User: The target is a polyketide cyclase from a Verrucomicrobiaceae bacterium, possibly a single domain of the protein, and the binder is a nanobody.

Target sequence: MPQQDRPDAVIHNSRILSASPDKVFAAFENPDKLATWWGPAGFTNTFGNFEFVPGGNWIFTMHGPNGTDHHNESVFLEIVKDRRIVLEHTVQPWFRLTVALTPDGRGTLLTWNQEFESPEFAAQIREFCGKANEQVLDRLQSLLAGD

Starting nanobody: EVQLLESGGGLVQAGDSLRLSCAASGRTISTYDVGWFRQAPGKEREFVAAILSFLDYTYYADSVKGRFTISRDNAKNTVYLQMNSLKPEDTAIYYCAARKSPWLLLDFSEGRFDYWGQGTQVTVSS

Co-folded model of the target and the binder:
């Protein structure tokens, strides 16, 4: 029986990018590029460990524009070149992020599915997190346009 | 260490508004999650509202949602609690508290907060 009225633990974003899937994928694969666009507007990053392979660790600090530091630990669960990246954020807040890249003409349809531990948590932050994710995707789009 | 001092409490009538201030010293308050808690006579201390260091995310207890607003003024190193439509049930000592957290911790139990003010009394008469 479909459960269409039940809470959803996933926060979804998508973006049509003019860059091809291989160029979009490279913006994740290259730590110098990834550090420049990861996070909402005004955030910067310091990477400690970046092992871009299945089972590899990604340890970094996001630096907020007000001088805050936010520690992040993630593990890559799946990496399919030019097509898909799955990672699990292993500190609070827990989430599993699936990024899928689908050819769209000469460009790419990027889908961003961020699953949190519970539907209740996702419901509390859905609009907030969705807007923050749009800022991340704006930064990715700007990086790719400047390449 | 951050040190916190609440002010702005007092005696008001039901329906009135009051703004509490939590002035910080020793450290910049913008890098902390800040919460307001309250304790009515004979009751346990309960969560009221919080503003997190991550993008100033705010969260409110159901009993105050829509009536209270938490905000941060980084220039004054101060967090405010604007309390509107006050009820006798809002009578309590109000405490501000601060913590460092990873970035989006939505557990607001008092044990998650490390630094506490001494409190300010709010009394709402009918």
């Amino acid at each position: 029986m479909p459960q269409q009225d039940r809470p959803d633990a996933v926060i979804h974003n998508s973006r049509i990018l003019s860059a091809s899937p291989d160029k979009v994928f490279a913006a994740f694969e290259n730590p110098d590029k990834l550090a420049t666009w990861w996070g909402p507007a005004g955030f910067t990053n310091t990477f400690g460990n970046f092992e871009f392979v299945p089972g590899g660790n990604w340890i970094f600090t996001m630096h907020g524009p007000n001088g805050t530091d936010h520690h992040n630990e993630s593990v890559f669960l799946e990496i399919v070149k030019d097509r898909r990246i799955v990672l699990e954020h292993t500190v609070q807040p827990w989430f599993r992020l699936t990024v899928a890249l689908t050819p769209d003409g000469r460009g790419t349809l990027l889908t961003w599915n961020q699953e949190f531990e519970s539907p209740e948590f996702a419901a509390q932050i859905r609009e907030f997190c969705g807007k923050a994710n749009e800022q991340v995707l704006d930064r990715l789009q700007s990086l790719l346009a400047g390449d | 260490e951050v040190q916190l001092l609440e002010s702005g409490g007092g005696l008001v009538q039901a329906g009135d508004s009051l703004r509490l201030s939590c002035a910080a010293s020793g450290r910049t308050i913008s890098t902390y999650d800040v919460g307001w808690f309250r304790q009515a006579p004979g009751k346990e201390r309960e969560f009221v509202a919080a503003i997190l260091s991550f993008l100033d995310y705010t969260y409110y207890a159901d009993s105050v949602k829509g009536r209270f607003t938490i905000s941060r003024d980084n220039a004054k190193n101060t967090v405010y609690l604007q309390m509107n439509s006050l009820k006798p049930e809002d009578t309590a000592i109000y405490y501000c508290a601060a913590r460092k957290s990873p970035w989006l911790l939505l557990d607001f139990s008092e044990g998650r907060f490390d630094y506490w003010g001494q409190g300010t009394q709010v009394t709402v008469s009918s």

What is the site like?

Expert: It combines a mostly hydrophobic helical surface, including target Phe121, Gln124, Ile125 and Phe128, with the polar strand residues Thr68 and His70. Target loops add Pro40, Phe43, Asn66, Gln92 and Pro93. The nanobody meets them mainly through its CDR2 and CDR3 loops. Numbering is sequential along each chain, not an antibody scheme. All structures and binding effects here are computed predictions, with no experimental measurements behind them.

User: Call the best design so far the reference. What does the nanobody mutation Leu104Phe do?

Expert: Leu104Phe is predicted to be deleterious. Leu104, in CDR3, lies against target Pro93, Ile125 and Phe128. Phenylalanine keeps the helix contacts but trades Pro93 for Phe121, suggesting that a flat ring fits less well between loop and helix. The starting design remains the reference.

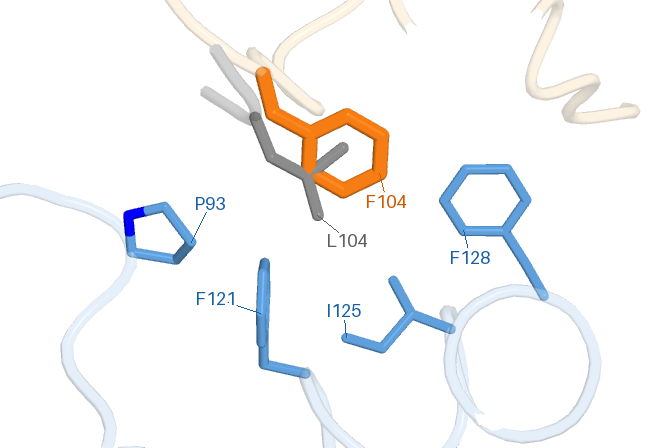
Leu104Phe, with the old side chain in gray, the new one in orange, and target Pro93, Phe121, Ile125 and Phe128 in blue. Dashes in these pictures mark polar contacts in a single prediction; the discussion ignores those that don't recur across predictions.

User: What about Ser53Gly + Leu104Ile?

Expert: This pair gives a large predicted loss. In the reference, CDR2 Ser53 grazes target Thr68 and His70, while binder Leu104 bridges loop and helix. The variant cannot be placed reliably, so its contacts are unknown. Glycine may loosen CDR2, or isoleucine's branch near the backbone may fit poorly.

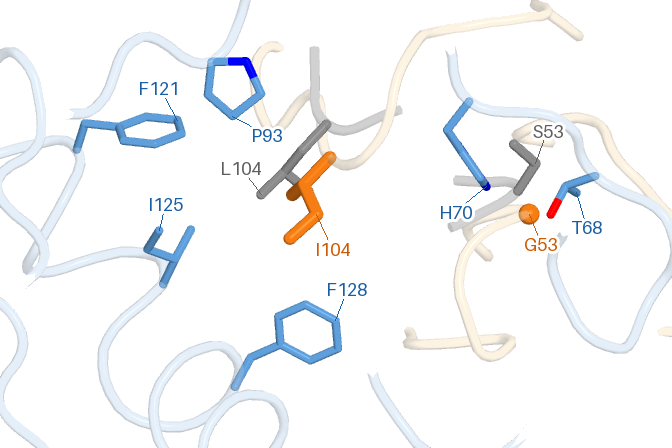
Ser53Gly + Leu104Ile, with target Thr68, His70, Pro93, Phe121, Ile125 and Phe128.

User: How does Thr31Ser + Leu106Asp fare?

Expert: The modelled interaction gets much weaker. Thr31 in CDR1 normally touches target Thr68, and Leu106 in CDR3 rests against target Phe121 and Gln124. No dependable arrangement emerges for the variant. Burying a charge beside an aromatic ring could be costly, although the loss of threonine's methyl group may also matter.

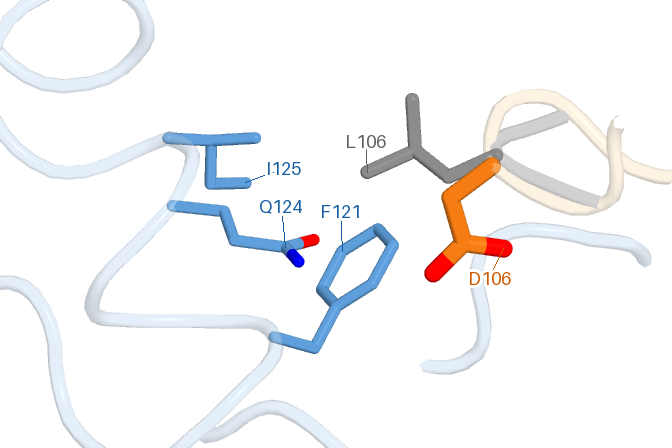
Leu106Asp laid onto the earlier design's pose, with target Phe121, Gln124 and Ile125.

User: And Phe54Leu?

Expert: Phe54Leu brings a predicted loss. In CDR2, Phe54 reaches target Phe43, His70 and Phe128, whereas leucine keeps only the phenylalanines. Binder Trp103 also exchanges target His89 for Met62. The aromatic ring probably fills this space better than the smaller leucine.

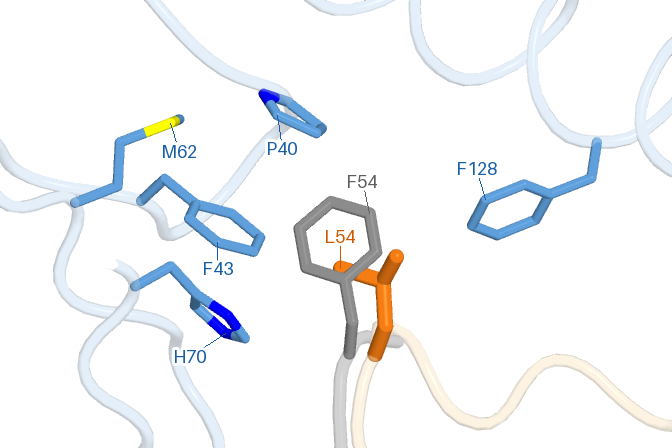
Phe54Leu, with target Pro40, Phe43, Met62, His70 and Phe128.

User: What happens with Tyr59Phe + Leu106Arg?

Expert: It is predicted to be strongly deleterious, so the reference is still the starting design. Binder Tyr59, in CDR2, and Leu106 both lean on target Gln124, with the leucine also meeting target Phe121. The variant has no trustworthy placement. A charge at binder position 106 is again a plausible cause, but its effect cannot be separated from removing the tyrosine hydroxyl.

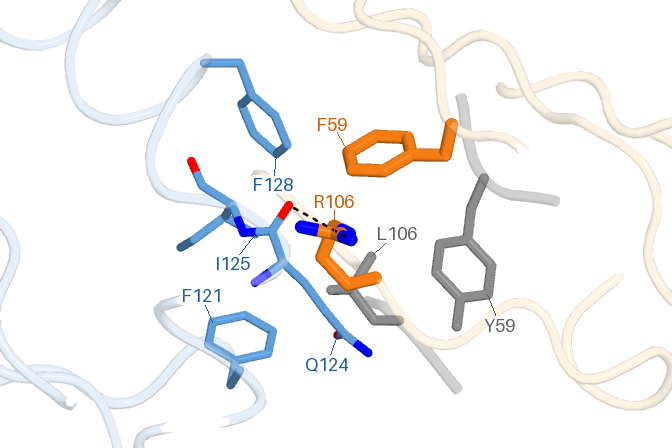
Tyr59Phe + Leu106Arg, with target Phe121, Gln124, Ile125 and Phe128.

User: What about Trp103Met?

Expert: Trp103Met is predicted to be beneficial and becomes part of the reference. The CDR3 tryptophan contacts target His70, His89 and Pro93, and methionine retains His70 and Pro93. Losing a contact does not explain the gain, but a slimmer, flexible side chain may settle here more easily than a rigid indole.

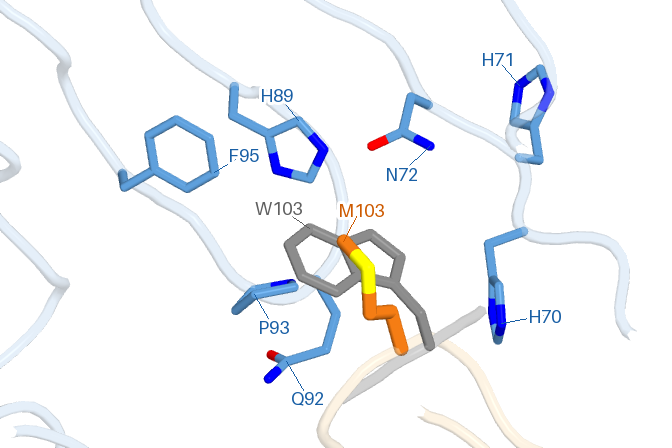
Trp103Met, with target residues including His70, His89, Gln92 and Pro93.

User: How does the trial of Tyr57Phe + Ser101Ala turn out?

Expert: The modelled interaction gets stronger, and both mutations carry forward. In CDR2, Phe57 gives up tyrosine's hydrogen bond to the target Gln124 backbone but stays against Ile125 and Phe128. Binder Tyr59 gains a hydrogen bond to that glutamine, which may compensate. CDR3 position 101 has no persistent target contact before or after, yet it could influence loop shape, so neither mutation earns the credit alone.

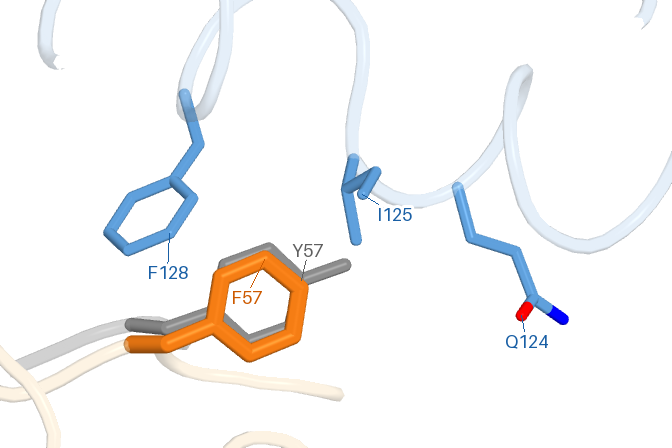
Tyr57Phe, with target Gln124, Ile125 and Phe128.

User: And Ser53Glu + Leu105Ser?

Expert: This pair is predicted to be neutral, leaving the reference unchanged. Where serine only skims the surface, binder Glu53 hydrogen bonds to target Thr68 and His70 and, through its own backbone, to Asn66. However, shortening CDR3 Leu105 to serine removes most of its contact with target Gln92. Binder Ser30 also loses its hydrogen bond to the target Asn66 backbone, and binder Phe54 leaves target His70. The gains and losses may cancel.

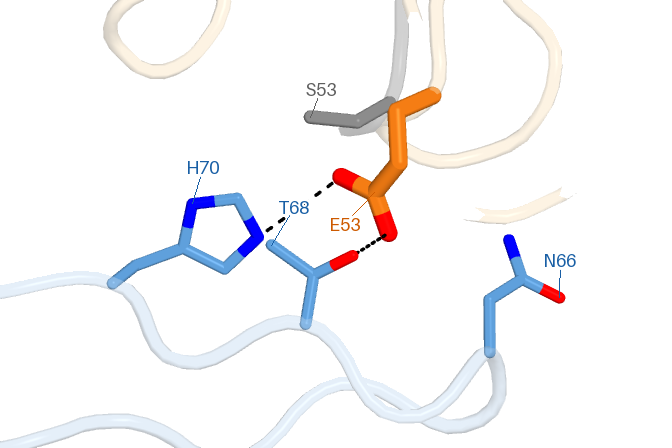
Ser53Glu, with target Asn66, Thr68 and His70.

User: What does Ser53Glu + Pro102Arg + Arg112Glu do?

Expert: It yields a predicted gain, and all three mutations enter the reference. Binder Glu53 hydrogen bonds to target Asn66, Thr68 and His70, whose donor groups suit a carboxylate. In CDR3, Arg102 touches target Gln92 less than proline does, while binder Met103 gains a backbone hydrogen bond to it. Binder position 112 has no lasting target contact either way. Binder Ser30 and Phe54 lose the same contacts as in the previous trial. Adding the polar network while keeping binder Leu105 may explain the gain, but no mutation is isolated.

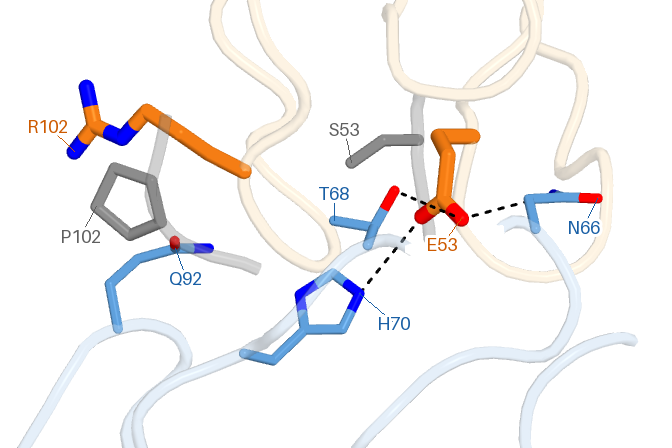
Ser53Glu + Pro102Arg, with target Asn66, Thr68, His70 and Gln92.

User: How about Ala101Thr + Leu104Tyr?

Expert: The predicted loss is large, and neither mutation is kept. Binder Thr101 sits more firmly against target Thr68 than alanine does. Binder Tyr104 keeps target Pro93 and Phe128 and adds Phe116, Phe121, Ile125 and Cys129, but lacks leucine's backbone hydrogen bond to Gln92. Binder Glu53 loses its bond to target His70, and binder Leu55 leaves target Phe128. The bulky tyrosine may gain its contacts by displacing its neighbors.

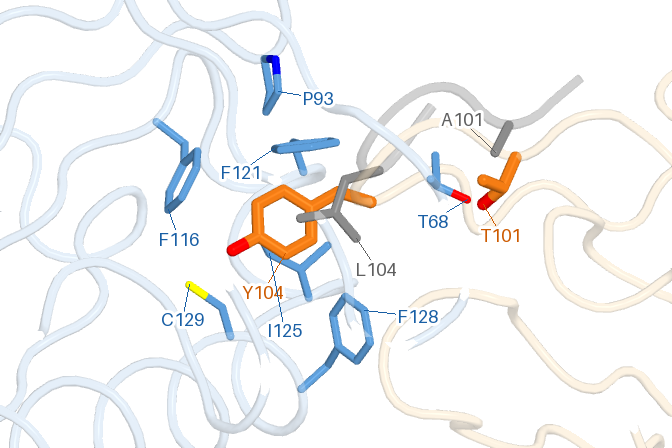
Ala101Thr + Leu104Tyr, with target Thr68, Pro93, Phe116, Phe121, Ile125, Phe128 and Cys129.

User: What happens with Phe57Tyr + Met103Phe?

Expert: The modelled interaction gets weaker, so the reference stands. Binder Tyr57 hydrogen bonds to the target Phe128 backbone but loses Ile125. Binder Phe103 still meets target His70 and Pro93, without the backbone bond to Gln92. Binder Phe54, Leu55 and Leu104 all lose touch with target Phe128, which may outweigh the new bond. Either mutation could be responsible.

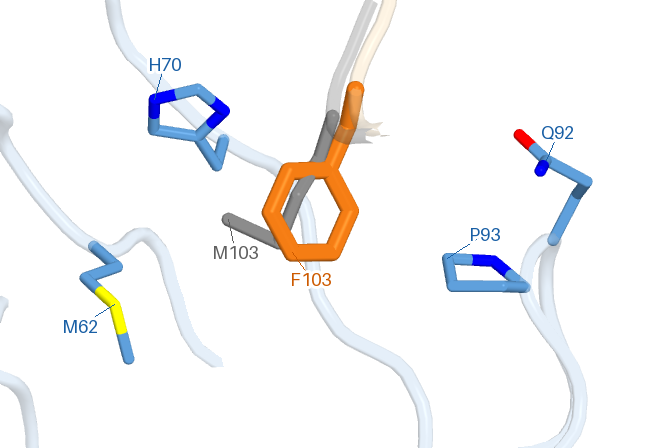
Met103Phe, with target Met62, His70, Gln92 and Pro93.

User: And Leu106Val?

Expert: Leu106Val is predicted to be strongly deleterious and is dropped. Valine touches target Phe121 and Gln124 just as leucine does, so the local contacts do not explain the result. Among the shifts elsewhere, binder Glu53 loses its bond to target His70 and binder Phe54 leaves target Phe128. The shorter side chain may need the whole nanobody to adjust its position.

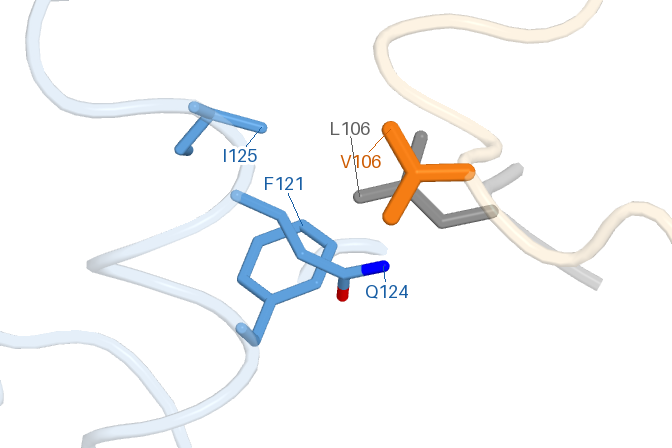
Leu106Val, with target Phe121, Gln124 and Ile125.

User: How does Leu104Val fare?

Expert: Leu104Val causes a large predicted loss, so leucine stays. Valine touches only target Phe121, giving up Pro93, Phe128 and the backbone bond to Gln92. Binder Phe54 and Leu55 also part from target Phe128, and binder Phe57 from target Ile125. Since phenylalanine also does worse here, the position seems to need leucine's particular reach and shape.

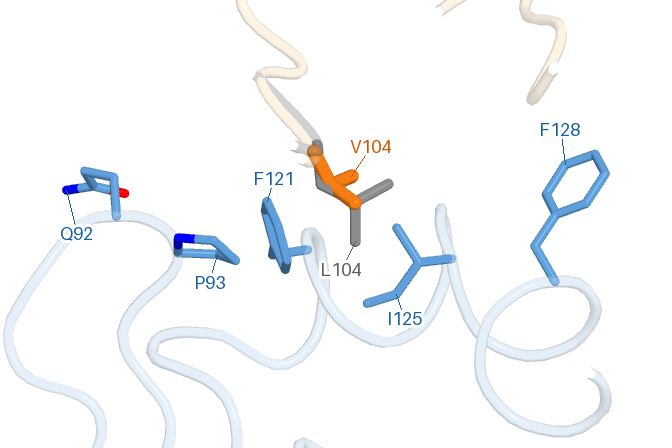
Leu104Val, with target Gln92, Pro93, Phe121, Ile125 and Phe128.

User: What about Leu105Phe + Leu106Phe?

Expert: With these, the modelled interaction gets far weaker, and the reference holds. Binder Phe105 no longer keeps contact with target Gln92, while binder Phe106 retains target Phe121 but swaps Gln124 for Ile125. Binder Phe54 and Leu55 move off target Phe128 and pick up Pro40 and Ala132, respectively. The larger rings may push the interface out of register, though their separate effects are unknown.

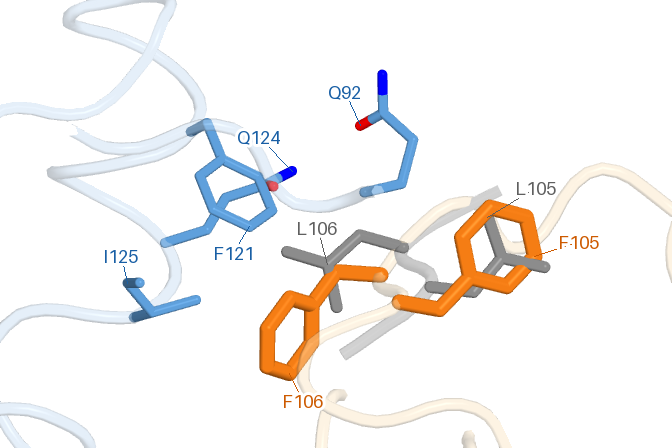
Leu105Phe + Leu106Phe, with target Gln92, Phe121, Gln124 and Ile125.

User: And Leu104Val + Leu106Asp?

Expert: This combination is predicted to be highly deleterious and is not adopted. The reference leucines together engage target Gln92, Pro93, Phe121, Gln124 and Phe128, but the variant finds no reliable bound position. Leu104Val is already very damaging alone, so the aspartate's share is uncertain.

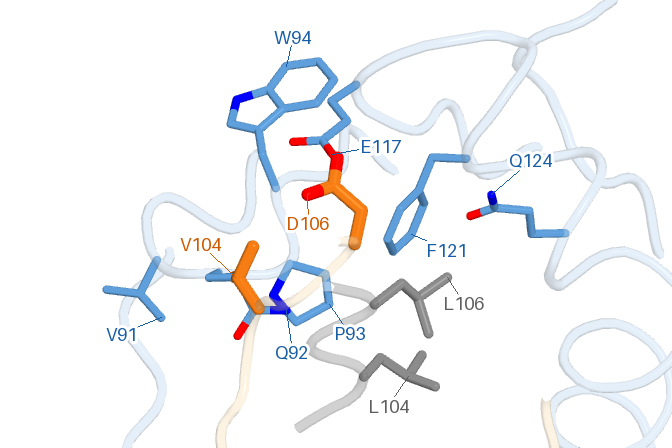
Leu104Val + Leu106Asp laid onto the earlier design's pose, with target residues including Gln92, Pro93, Phe121 and Gln124.

User: Which design is best overall?

Expert: The one carrying Ser53Glu + Tyr57Phe + Ser101Ala + Pro102Arg + Trp103Met + Arg112Glu. It shows a large predicted gain over the start, and its interface is modelled with confidence.

Final nanobody: EVQLLESGGGLVQAGDSLRLSCAASGRTISTYDVGWFRQAPGKEREFVAAILEFLDFTYYADSVKGRFTISRDNAKNTVYLQMNSLKPEDTAIYYCAARKARMLLLDFSEGEFDYWGQGTQVTVSS

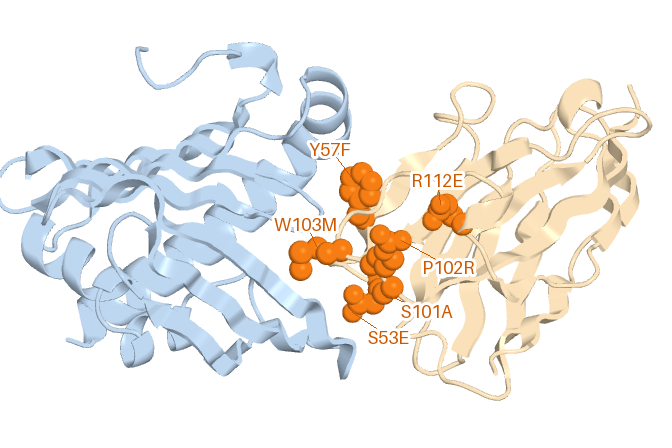
The whole final complex, with the target in pale blue, the binder in pale orange and side chains that differ from the start as orange spheres.

User: What does this target want from a binder?

Expert: The predictions favor a closely fitted hydrophobic cluster around target Phe128, made of binder Phe54, Leu55, Phe57 and Leu104. Single mutations support an aromatic ring at binder position 54, methionine over tryptophan at 103, and leucine at both 104 and 106, the latter facing target Phe121 and Gln124.

At the polar edges, the favored design sets binder Glu53 against target Asn66, Thr68 and His70, and binder Tyr59 against target Gln124. It holds target Gln92 with binder Leu105 and the backbone of positions 103 and 104. Support for Glu53, Phe57, Tyr59 and Leu105 in the binder comes only from combined mutations and is less certain.

The predictions argue against valine or aromatic rings at binder position 104, against valine at 106, and probably against charge at 106 or paired rings at 105 and 106. They also disfavor extra contacts that come at the cost of pulling the hydrophobic cluster off target Phe128.